An antibody Fv against bacteriophage lambda replication protein O

The binder covers a largely helical surface on the N-terminal domain of lambda replication protein O, where acidic and basic side chains lie close together.

Target sequence: MDKLRILKEFERLAFGDTLETDEIRLYLLLLAYCREAKGGEITYRTVKDALGEGFSPARFKQACLRLSSNNLIKVVSPPLNRITVGDFSLVYRIFPYAKKQR

Starting heavy chain (HC) and light chain (LC): VH: EVQLQESGPGLVQPSQSLSITCTVSGFSLTSFAVHWVRQSPGKGLEWLGVIQIGGGTNYNAAFISRLSISKDNSKSQVFFKMNSLQTNDTAIYFCVRFGDKYSTDAYWGQGTLVTVSA VL: DVLMTQTPLSLPVSLGDQASISCRSSQTLQSFDGNNYLEWYLQKPGQSPKLLIYKASNRASGVPDRFSGSGSGTDFTLKISRVEAADLGVYYCFQSFFGPATFGGGTKLEIK

Co-folded model of the target and the binder:
């Protein structure tokens, strides 16, 4: 999956308004760390370093839930209800804003 | 003045497809997403899906297998198509511009009644 | 999906009474920006829904100040301080903070 295509479609979504700053920033970060625009792995430490100290595990969890509920990512691990404190690695898949397959 | 107006068939037979056109005025489809909502006696108000400013779509999972939304920005028209209708799909269908962080007001079309009857 | 539970289902009032309608969500609608992304709509018979309240407590354009919204997180209330005939109809709470967007079951405000 082409990262430029995903980014281009996401730019249009950012003007479409269902997502807030946390979701936009996280999605762009996940896109930068994904392999061939399919999925990836990123430590929470890396997320916090990139997005700032104010990007707590609770904010991360809400952003992941909102991205996932809009079919923009799939969290492979850890289960989001298990995110509490400490460092962890997010394993994820990432999607463009979906068109139905034909 | 922001307006949305649905145009649909009224009566549909079971297993047939439904096509509704939403014509918008007072805003550009390149600046605002358009959503679809239906209202039925059995399930009340249900959100069906959205077409975003860039043409990307997202659908309610309950409808994703039979729903398609598309648009023509130059004609200010959004197209709603739903396949395999059954009697419980009888509802008033609306196109809606919900509020967002840039414009907080919401605008609904007048709705079009679709009756699915054998 | 986020479940939106409204109470009561039907609310009979006399004109001039105060009315209070409750909405509870199965997930918090409070963003870390401090806002609660909860809307209230009024639908009069034969009409489309009209926005009354956005972000839990802000009145939409043209909505009289006798309408007030409050609450946070998962519990929200709409109050009408002096019910007028124009206020009769069905009230819905609505969220789009999580996909898919979901509505409450509605509360019918009607004259006793």
């Amino acid at each position: 999956m082409d990262k430029l295509r995903i980014l281009k479609e996401f730019e249009r979504l950012a003007f479409g308004d269902t997502l807030e700053t946390d979701e936009i920033r996280l999605y762009l970060l996940l896109l930068a760390y994904c392999r061939e625009a399919k999925g990836g792995e990123i430590t929470y430490r890396t997320v916090k370093d990139a997005l700032g100290e104010g990007f707590s595990p609770a904010r991360f969890k809400q952003a992941c839930l909102r991205l996932s509920s809009n079919n923009l990512i799939k969290v492979v691990s850890p289960p989001l209800n298990r995110i509490t404190v400490g460092d962890f690695s997010l394993v994820y898949r990432i999607f463009p804003y979906a068109k139905k397959q034909r | 003045e922001v307006q949305l107006q649905e145009s649909g068939p009224g009566l549909v037979q079971p297993s047939q497809s439904l096509s509704i056109t939403c014509t918008v005025s007072g805003f550009s489809l390149t600046s605002f997403a358009v959503h679809w909502v239906r209202q039925s006696p059995g399930k009340g108000l249900e959100w069906l899906g959205v077409i975003q400013i860039g043409g990307g779509t997202n659908y309610n999972a309950a409808f994703i297998s039979r729903l398609s939304i598309s648009k023509d920005n130059s004609k200010s028209q959004v197209f709603f198509k739903m396949n395999s209708l059954q009697t419980n799909d009888t509802a008033i269908y609306f196109c809606v511009r919900f509020g967002d962080k840039y414009s907080t007001d919401a605008y609904w079309g007048q709705g079009t009644l679709v009756t699915v009857s054998a | 999906d986020v479940l939106m539970t409204q109470t009561p289902l039907s609310l009979p009032v006399s004109l001039g009474d105060q009315a209070s309608i409750s909405c509870r969500s199965s997930q918090t609608l409070q963003s870390f920006d401090g806002n609660n992304y909860l809307e209230w709509y009024l639908q009069k018979p034969g009409q489309s829904p009209k926005l009354l309240i956005y972000k839990a407590s802000n009145r939409a354009s043209g909505v009289p100040d006798r309408f007030s919204g409050s609450g946070s997180g998962t519990d929200f209330t709409l109050k009408i301080s002096r019910v007028e005939a124009a206020d009769l109809g069905v009230y819905y709470c609505f969220q789009s903070f999580f996909g898919p967007a979901t509505f409450g079951g509605g509360t019918k405000l009607e004259i006793k």

Numbering runs sequentially along each chain, not by an antibody scheme. At the start, the HC touches target R12, D17, N71 and K100, while the LC lies along the target stretch from A58 to S69. Nothing here is measured in a lab: all structures and outcomes are computed predictions. Each candidate is built on the best design so far, called the reference, and compared with it.

1. The first candidate combines HC Q52L and LC G99K. HC Q52 only grazes target L13, G16, T18 and Y97, and LC G99 makes a backbone hydrogen bond to target S69. All told, this variant is predicted to bind more strongly, and it becomes the reference. HC L52 packs against target A14, D17 and Y97. LC K99 keeps the backbone bond, hydrogen-bonds to target N70 and forms a salt bridge with target D17. Added packing and charge pairing may both help.

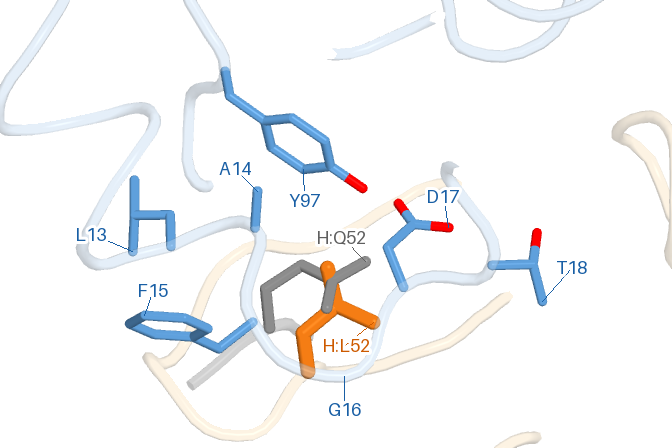
HC Q52L near target A14, D17 and Y97, with the old side chain gray, the new one orange and target residues blue. Dashes in these pictures mark polar contacts in a single prediction; only those that persist from model to model count as bonds in the text.

2. Next come HC G55D and N58M with LC Y37T and F97L. HC G55 skims target L13 and K99, and HC N58 hydrogen-bonds to target Q101. LC Y37 hydrogen-bonds to target E20, while LC F97 rests against target Q62 and R66. The prediction is that these substitutions make binding far worse. No reliable pose emerges, so the cause cannot be traced.

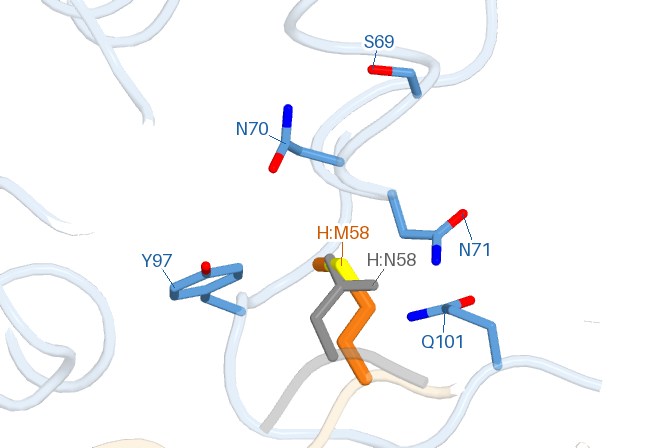
HC N58M with target S69, N70, N71, Y97 and Q101.

3. LC T28L alters a residue that brushes target Q62, and LC Y37K replaces a hydrogen-bond partner of target E20. With this pair, predicted binding comes out much weaker than for the reference. LC L28 gains a backbone hydrogen bond to Q62 and LC K37 a salt bridge with E20, but LC S31 loses its bond to E20 and some HC packing disappears. These mixed changes do not clearly explain so large a drop.

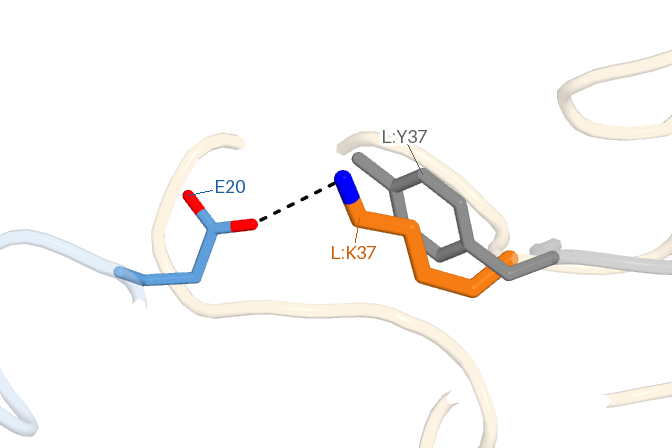
LC Y37K beside target E20.

4. This candidate carries HC I53V and Y59Q with LC S31D and S96Y. HC I53 and Y59 pack against target F15 and K100, respectively; LC S31 hydrogen-bonds to target E20, and LC S96 grazes target T18. The sequence containing them is expected to bind far more loosely. The pose shifts, and although LC Y96 packs against T18, neither new HC residue holds a steady contact. LC D31 also puts an acid near E20, where repulsion may add to the cost.

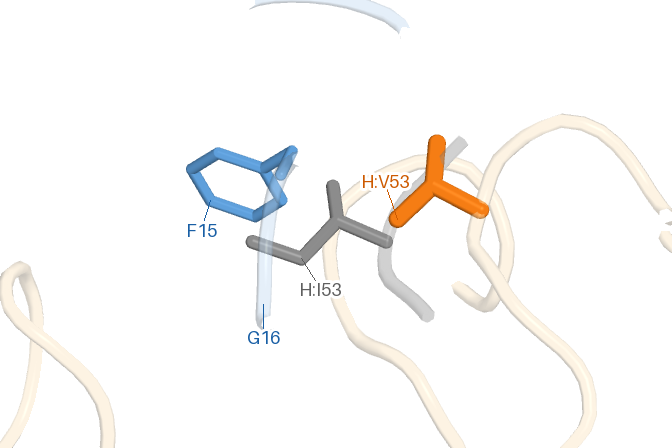
HC I53V near target F15 and G16.

5. LC T28L, at the fringe by target Q62, is paired with LC K99Y. The lysine at LC 99 bridges to target D17 and hydrogen-bonds to target S69 and N70. There is reason to expect that the pair makes binding much weaker. LC L28 stays marginal, and LC Y99 keeps the backbone bond while packing against S69 and N70. D17, however, loses both its salt bridge and its contact with HC L52, a plausible source of the penalty.

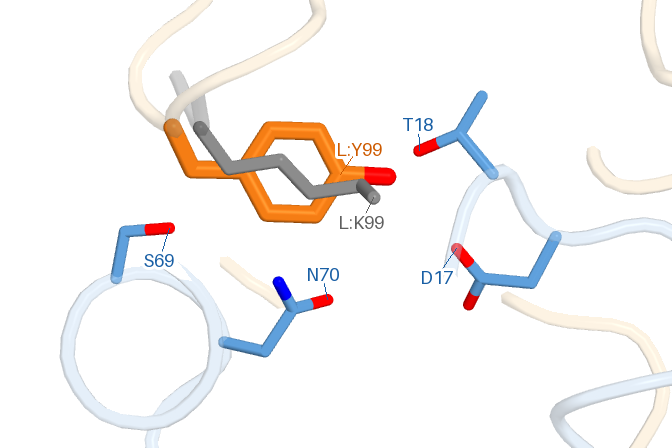
LC K99Y with target D17, T18, S69 and N70.

6. Here LC K99Y, replacing the partner of target D17, accompanies LC F32H, whose original ring lies against target A58, R59 and Q62. All told, the variant is predicted to bind far more weakly. It has no dependable pose. Removing the partner of D17 may again matter, but the histidine's effect cannot be separated.

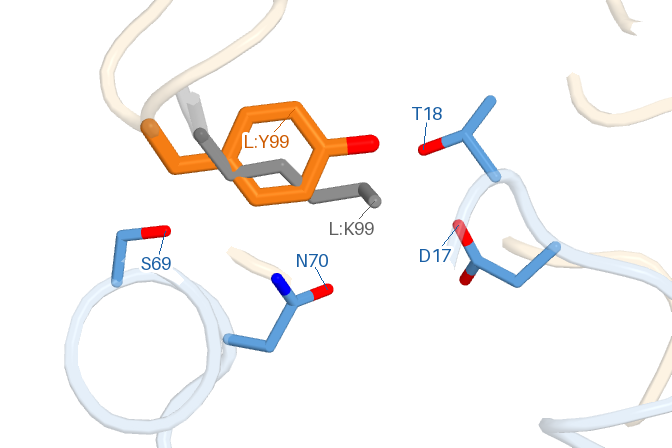
LC K99Y among target D17, T18, S69 and N70.

7. LC K99Y is now combined with HC I53K. The old LC lysine pairs with target D17, and the old HC isoleucine packs against target F15. In the prediction, these substitutions make the antibody bind better, and both enter the reference. HC K53 packs against target A14 and D17 and takes over the salt bridge. HC L52 picks up F15, while LC Y99 lies against target S69 and N70. Comparison with candidates 5 and 6 suggests that D17 needs a positive partner, which either chain can supply.

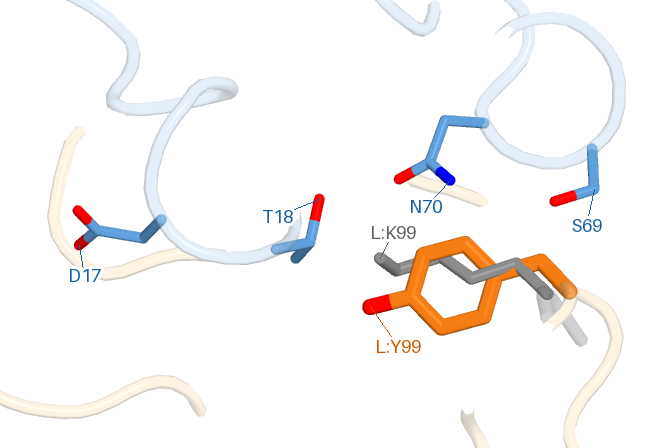
LC K99Y shown against target D17, T18, S69 and N70.

8. The LC receives S31N, F32H, Y37K and Y99F. LC S31 and Y37 hydrogen-bond to target E20, LC F32 covers target A58, R59 and Q62, and LC Y99 sits on target S69 and N70. With these substitutions, modelled binding comes out stronger, and all are carried forward. LC N31 both bonds to and packs against E20, and LC K37 forms a salt bridge with it. LC H32 hydrogen-bonds to target D22 and R59, and LC F99 adds packing against target T18. Polar side chains plausibly suit this charged patch, though none can be credited alone. F32H and Y37K both appeared in weaker candidates, so their company evidently matters.

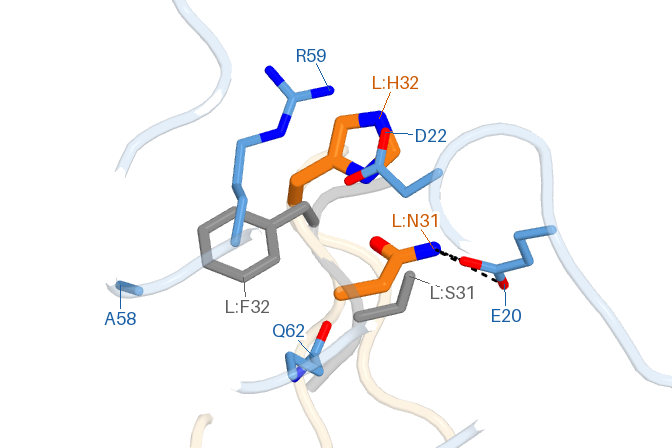
LC F32H and S31N with target E20, D22, A58, R59 and Q62.

9. HC L52G, G54P and N58D join LC F98S. HC L52 packs against target F15 and T18, and LC F98 against target L65 and R66. HC G54 only skims target R12 to A14, as HC N58 does target S69 to N71. The resulting sequence is predicted to bind much more loosely, and no trustworthy pose is found. Removing large hydrophobic side chains could cost packing, and proline may distort the loop.

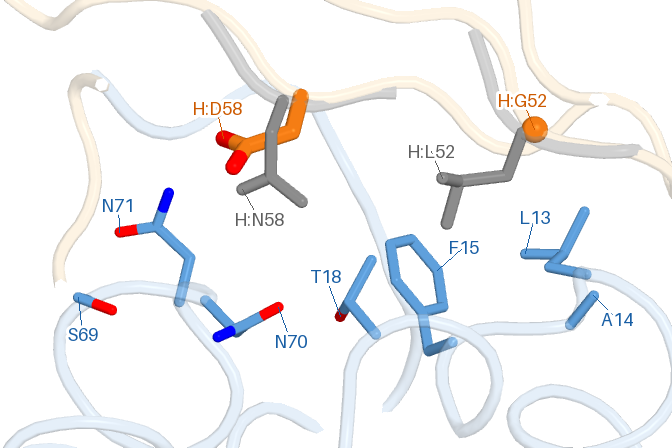
HC N58D and L52G laid onto the reference pose, near target F15, T18, S69, N70 and N71.

10. LC D33K changes a residue with no steady target contact, and LC F99Y changes the ring lying against target T18, S69 and N70. There is reason to expect that binding becomes neither stronger nor weaker, so the reference stays. LC K33 remains unengaged and LC Y99 keeps the same contacts, suggesting that its hydroxyl matters little.

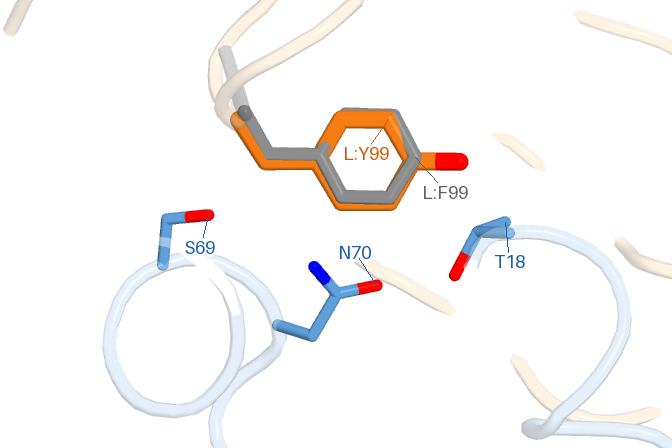
LC F99Y with target T18, S69 and N70.

11. HC Y102K is tried with LC N31S, D33K and F99K. HC Y102 and LC D33 make no steady contact, LC N31 bonds to target E20, and LC F99 covers target T18, S69 and N70. All told, this variant is computed to bind far more weakly. HC K102 and LC K33 stay unengaged, and LC S31 merely grazes E20. LC K99 holds only S69, without the bridge to target D17 seen in candidate 1, perhaps because HC K53 now fills that role. The lost E20 bond and ring packing are likely contributors.

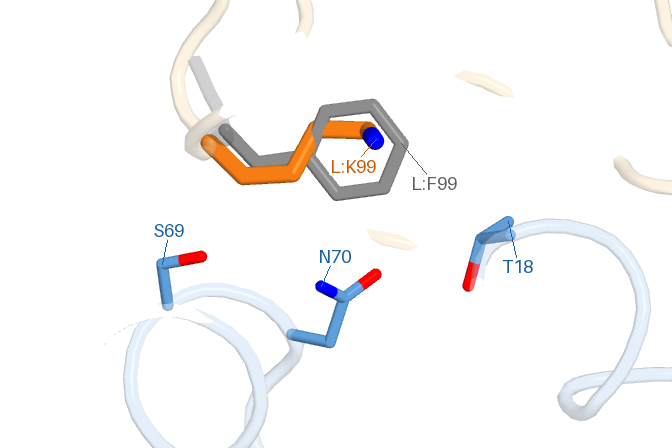
LC F99K with target T18, S69 and N70.

12. This candidate makes HC L52R, K53M and N58S, plus LC F99I. HC L52 packs against target F15 and T18, HC K53 pairs with target D17, HC N58 is marginal, and LC F99 covers target T18, S69 and N70. The forecast is that they make binding far worse. The pose moves: HC R52 hydrogen-bonds to target T18 and Y97, HC M53 and S58 have no steady contact, and LC I99 misses T18. Losing the D17 salt bridge is again a likely factor.

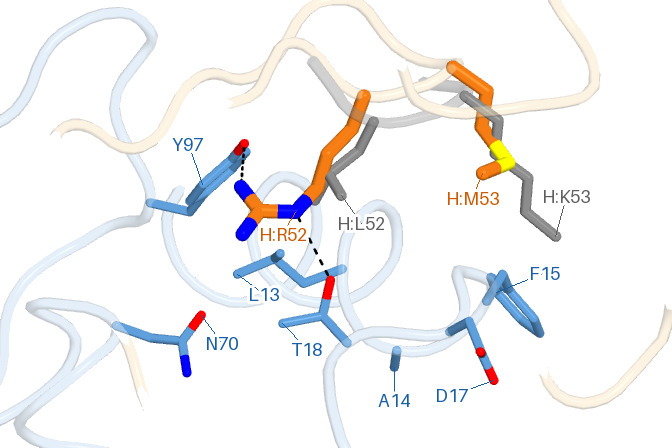
HC L52R and K53M near target L13, A14, F15, D17, T18 and Y97.

13. HC F98L replaces a residue without steady target contact, and LC T28L one that brushes target Q62. With both, predicted binding comes out about equal to the reference, which is retained. Neither leucine adds a contact. This hints that the drops in candidates 3 and 5 owe more to the accompanying substitutions than to T28L, although the background differs.

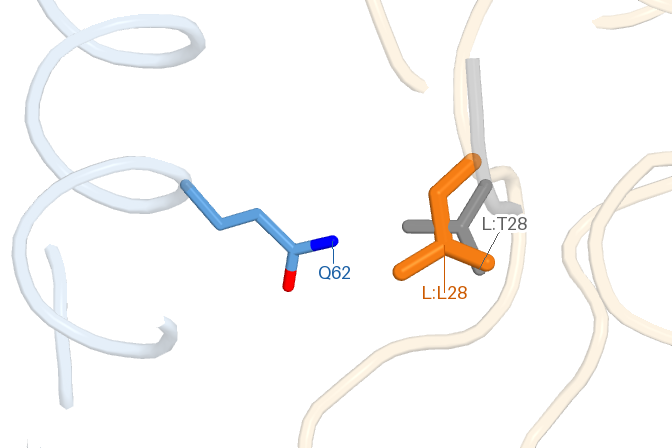
LC T28L beside target Q62.

14. HC D100S, at a position now lacking steady contact, is paired with LC F99Y at the ring on target T18, S69 and N70. The sequence containing them is expected to bind about as tightly as the reference and is not adopted. HC S100 stays unengaged, and LC Y99 holds S69 and N70 but not T18. Either aromatic ring seems to serve here.

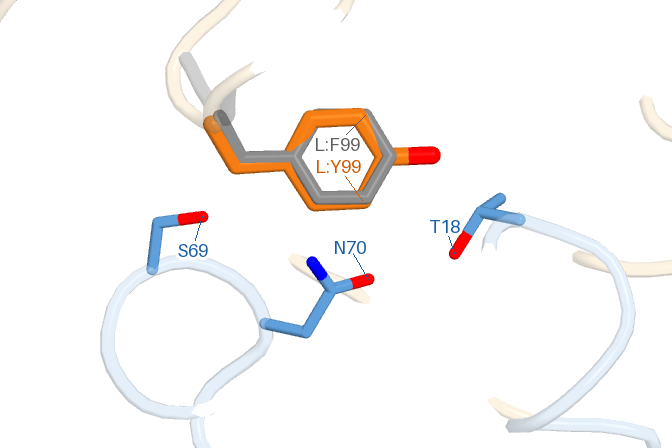
LC F99Y near target T18, S69 and N70.

15. HC G55R comes with LC F97N. The glycine skims target L13, while the phenylalanine packs against target Q62 and R66 and makes a backbone hydrogen bond to R66. There is reason to expect much weaker binding. No credible pose results. Asparagine offers little of the ring's flat surface, and arginine may crowd the HC loop, so either could be responsible.

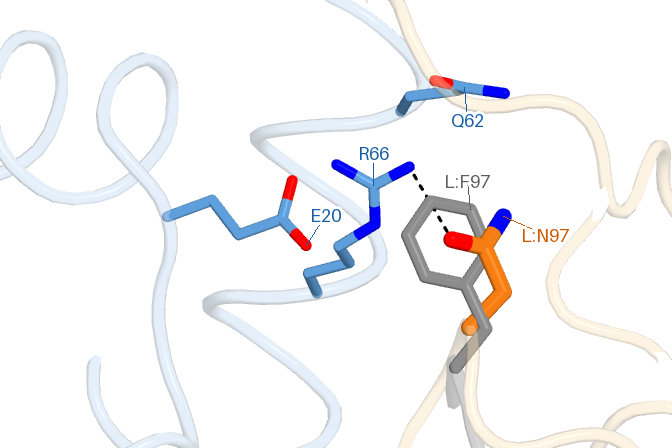
LC F97N with target E20, Q62 and R66.

16. HC G54V and N58T change residues that lightly touch target R12 to A14 and S69 to N71, respectively. All told, the pair is predicted to bind far more weakly. HC V54 packs against R12, and HC T58 stays marginal. Meanwhile HC L52 loses target F15, HC K53 loses A14, and HC G56 loses its backbone hydrogen bond to target L13. A branched side chain in place of glycine may disturb the whole loop's fit.

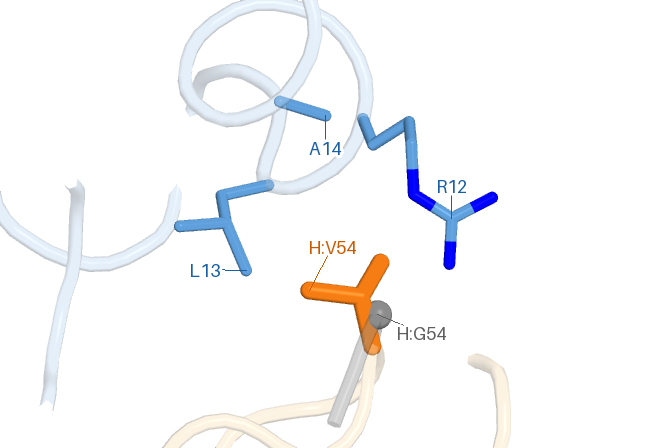
HC G54V with target R12, L13 and A14.

17. HC N58E alters the residue grazing target S69 to N71, and LC F97I the ring on target Q62 and R66. These substitutions are predicted to make binding far worse, with no reliable pose. Every replacement at either position has fared badly, but always alongside other changes, so the blame cannot be divided.

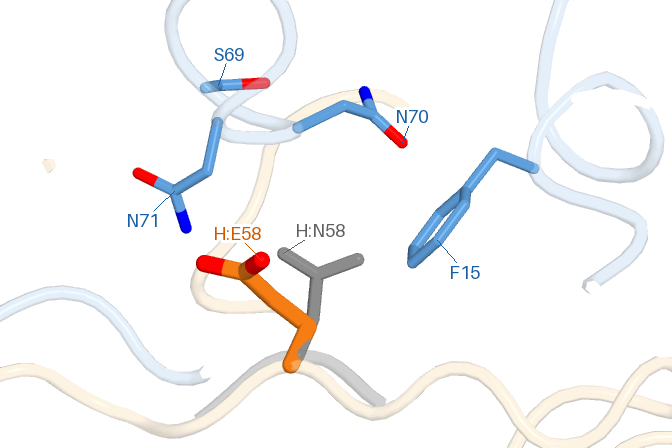
HC N58E laid onto the reference pose, with target F15, S69, N70 and N71.

The overall best design is candidate 8, which has a confidently modelled interface and is predicted to bind far better than the start. It carries HC Q52L and I53K with LC S31N, F32H, Y37K and G99F.

Final sequences: VH: EVQLQESGPGLVQPSQSLSITCTVSGFSLTSFAVHWVRQSPGKGLEWLGVILKGGGTNYNAAFISRLSISKDNSKSQVFFKMNSLQTNDTAIYFCVRFGDKYSTDAYWGQGTLVTVSA VL: DVLMTQTPLSLPVSLGDQASISCRSSQTLQNHDGNNKLEWYLQKPGQSPKLLIYKASNRASGVPDRFSGSGSGTDFTLKISRVEAADLGVYYCFQSFFFPATFGGGTKLEIK

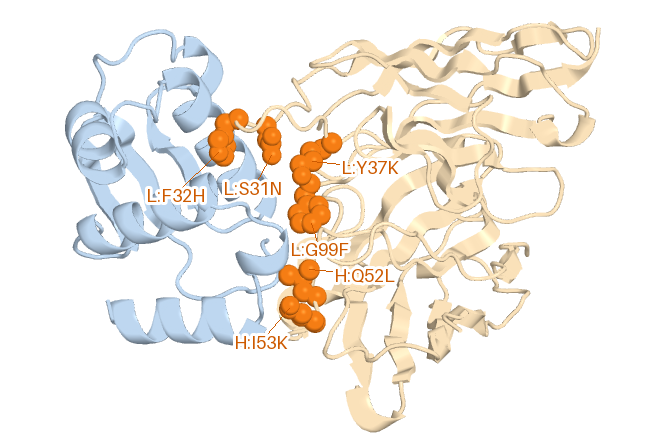
The final complex, with the target pale blue, the binder pale orange and side chains that differ from the start as orange spheres.

The predictions favor a binder that answers this target's acidic residues. Target D17 appears to need a lysine partner, supplied here by HC K53. Target E20 is served by LC N31 and K37, and LC H32 hydrogen-bonds to target D22 and R59. Around these, the favored designs provide hydrophobic packing: leucine at HC 52 against target F15 and T18, phenylalanines at LC 97 and 98 along target Q62, L65 and R66, and either phenylalanine or tyrosine at LC 99 over target S69 and N70. They also keep HC Y59 and I64 against target K100.

LC 28 and 33 and HC 98 and 100 appear tolerant in the final background. Since all substitutions were made in groups, the cautions are inferences: avoid leaving target D17 unpaired, placing an acid beside target E20, removing the rings at LC 97 and 98, or replacing HC G54, G55 and N58, which may shape the loop despite touching the target only lightly.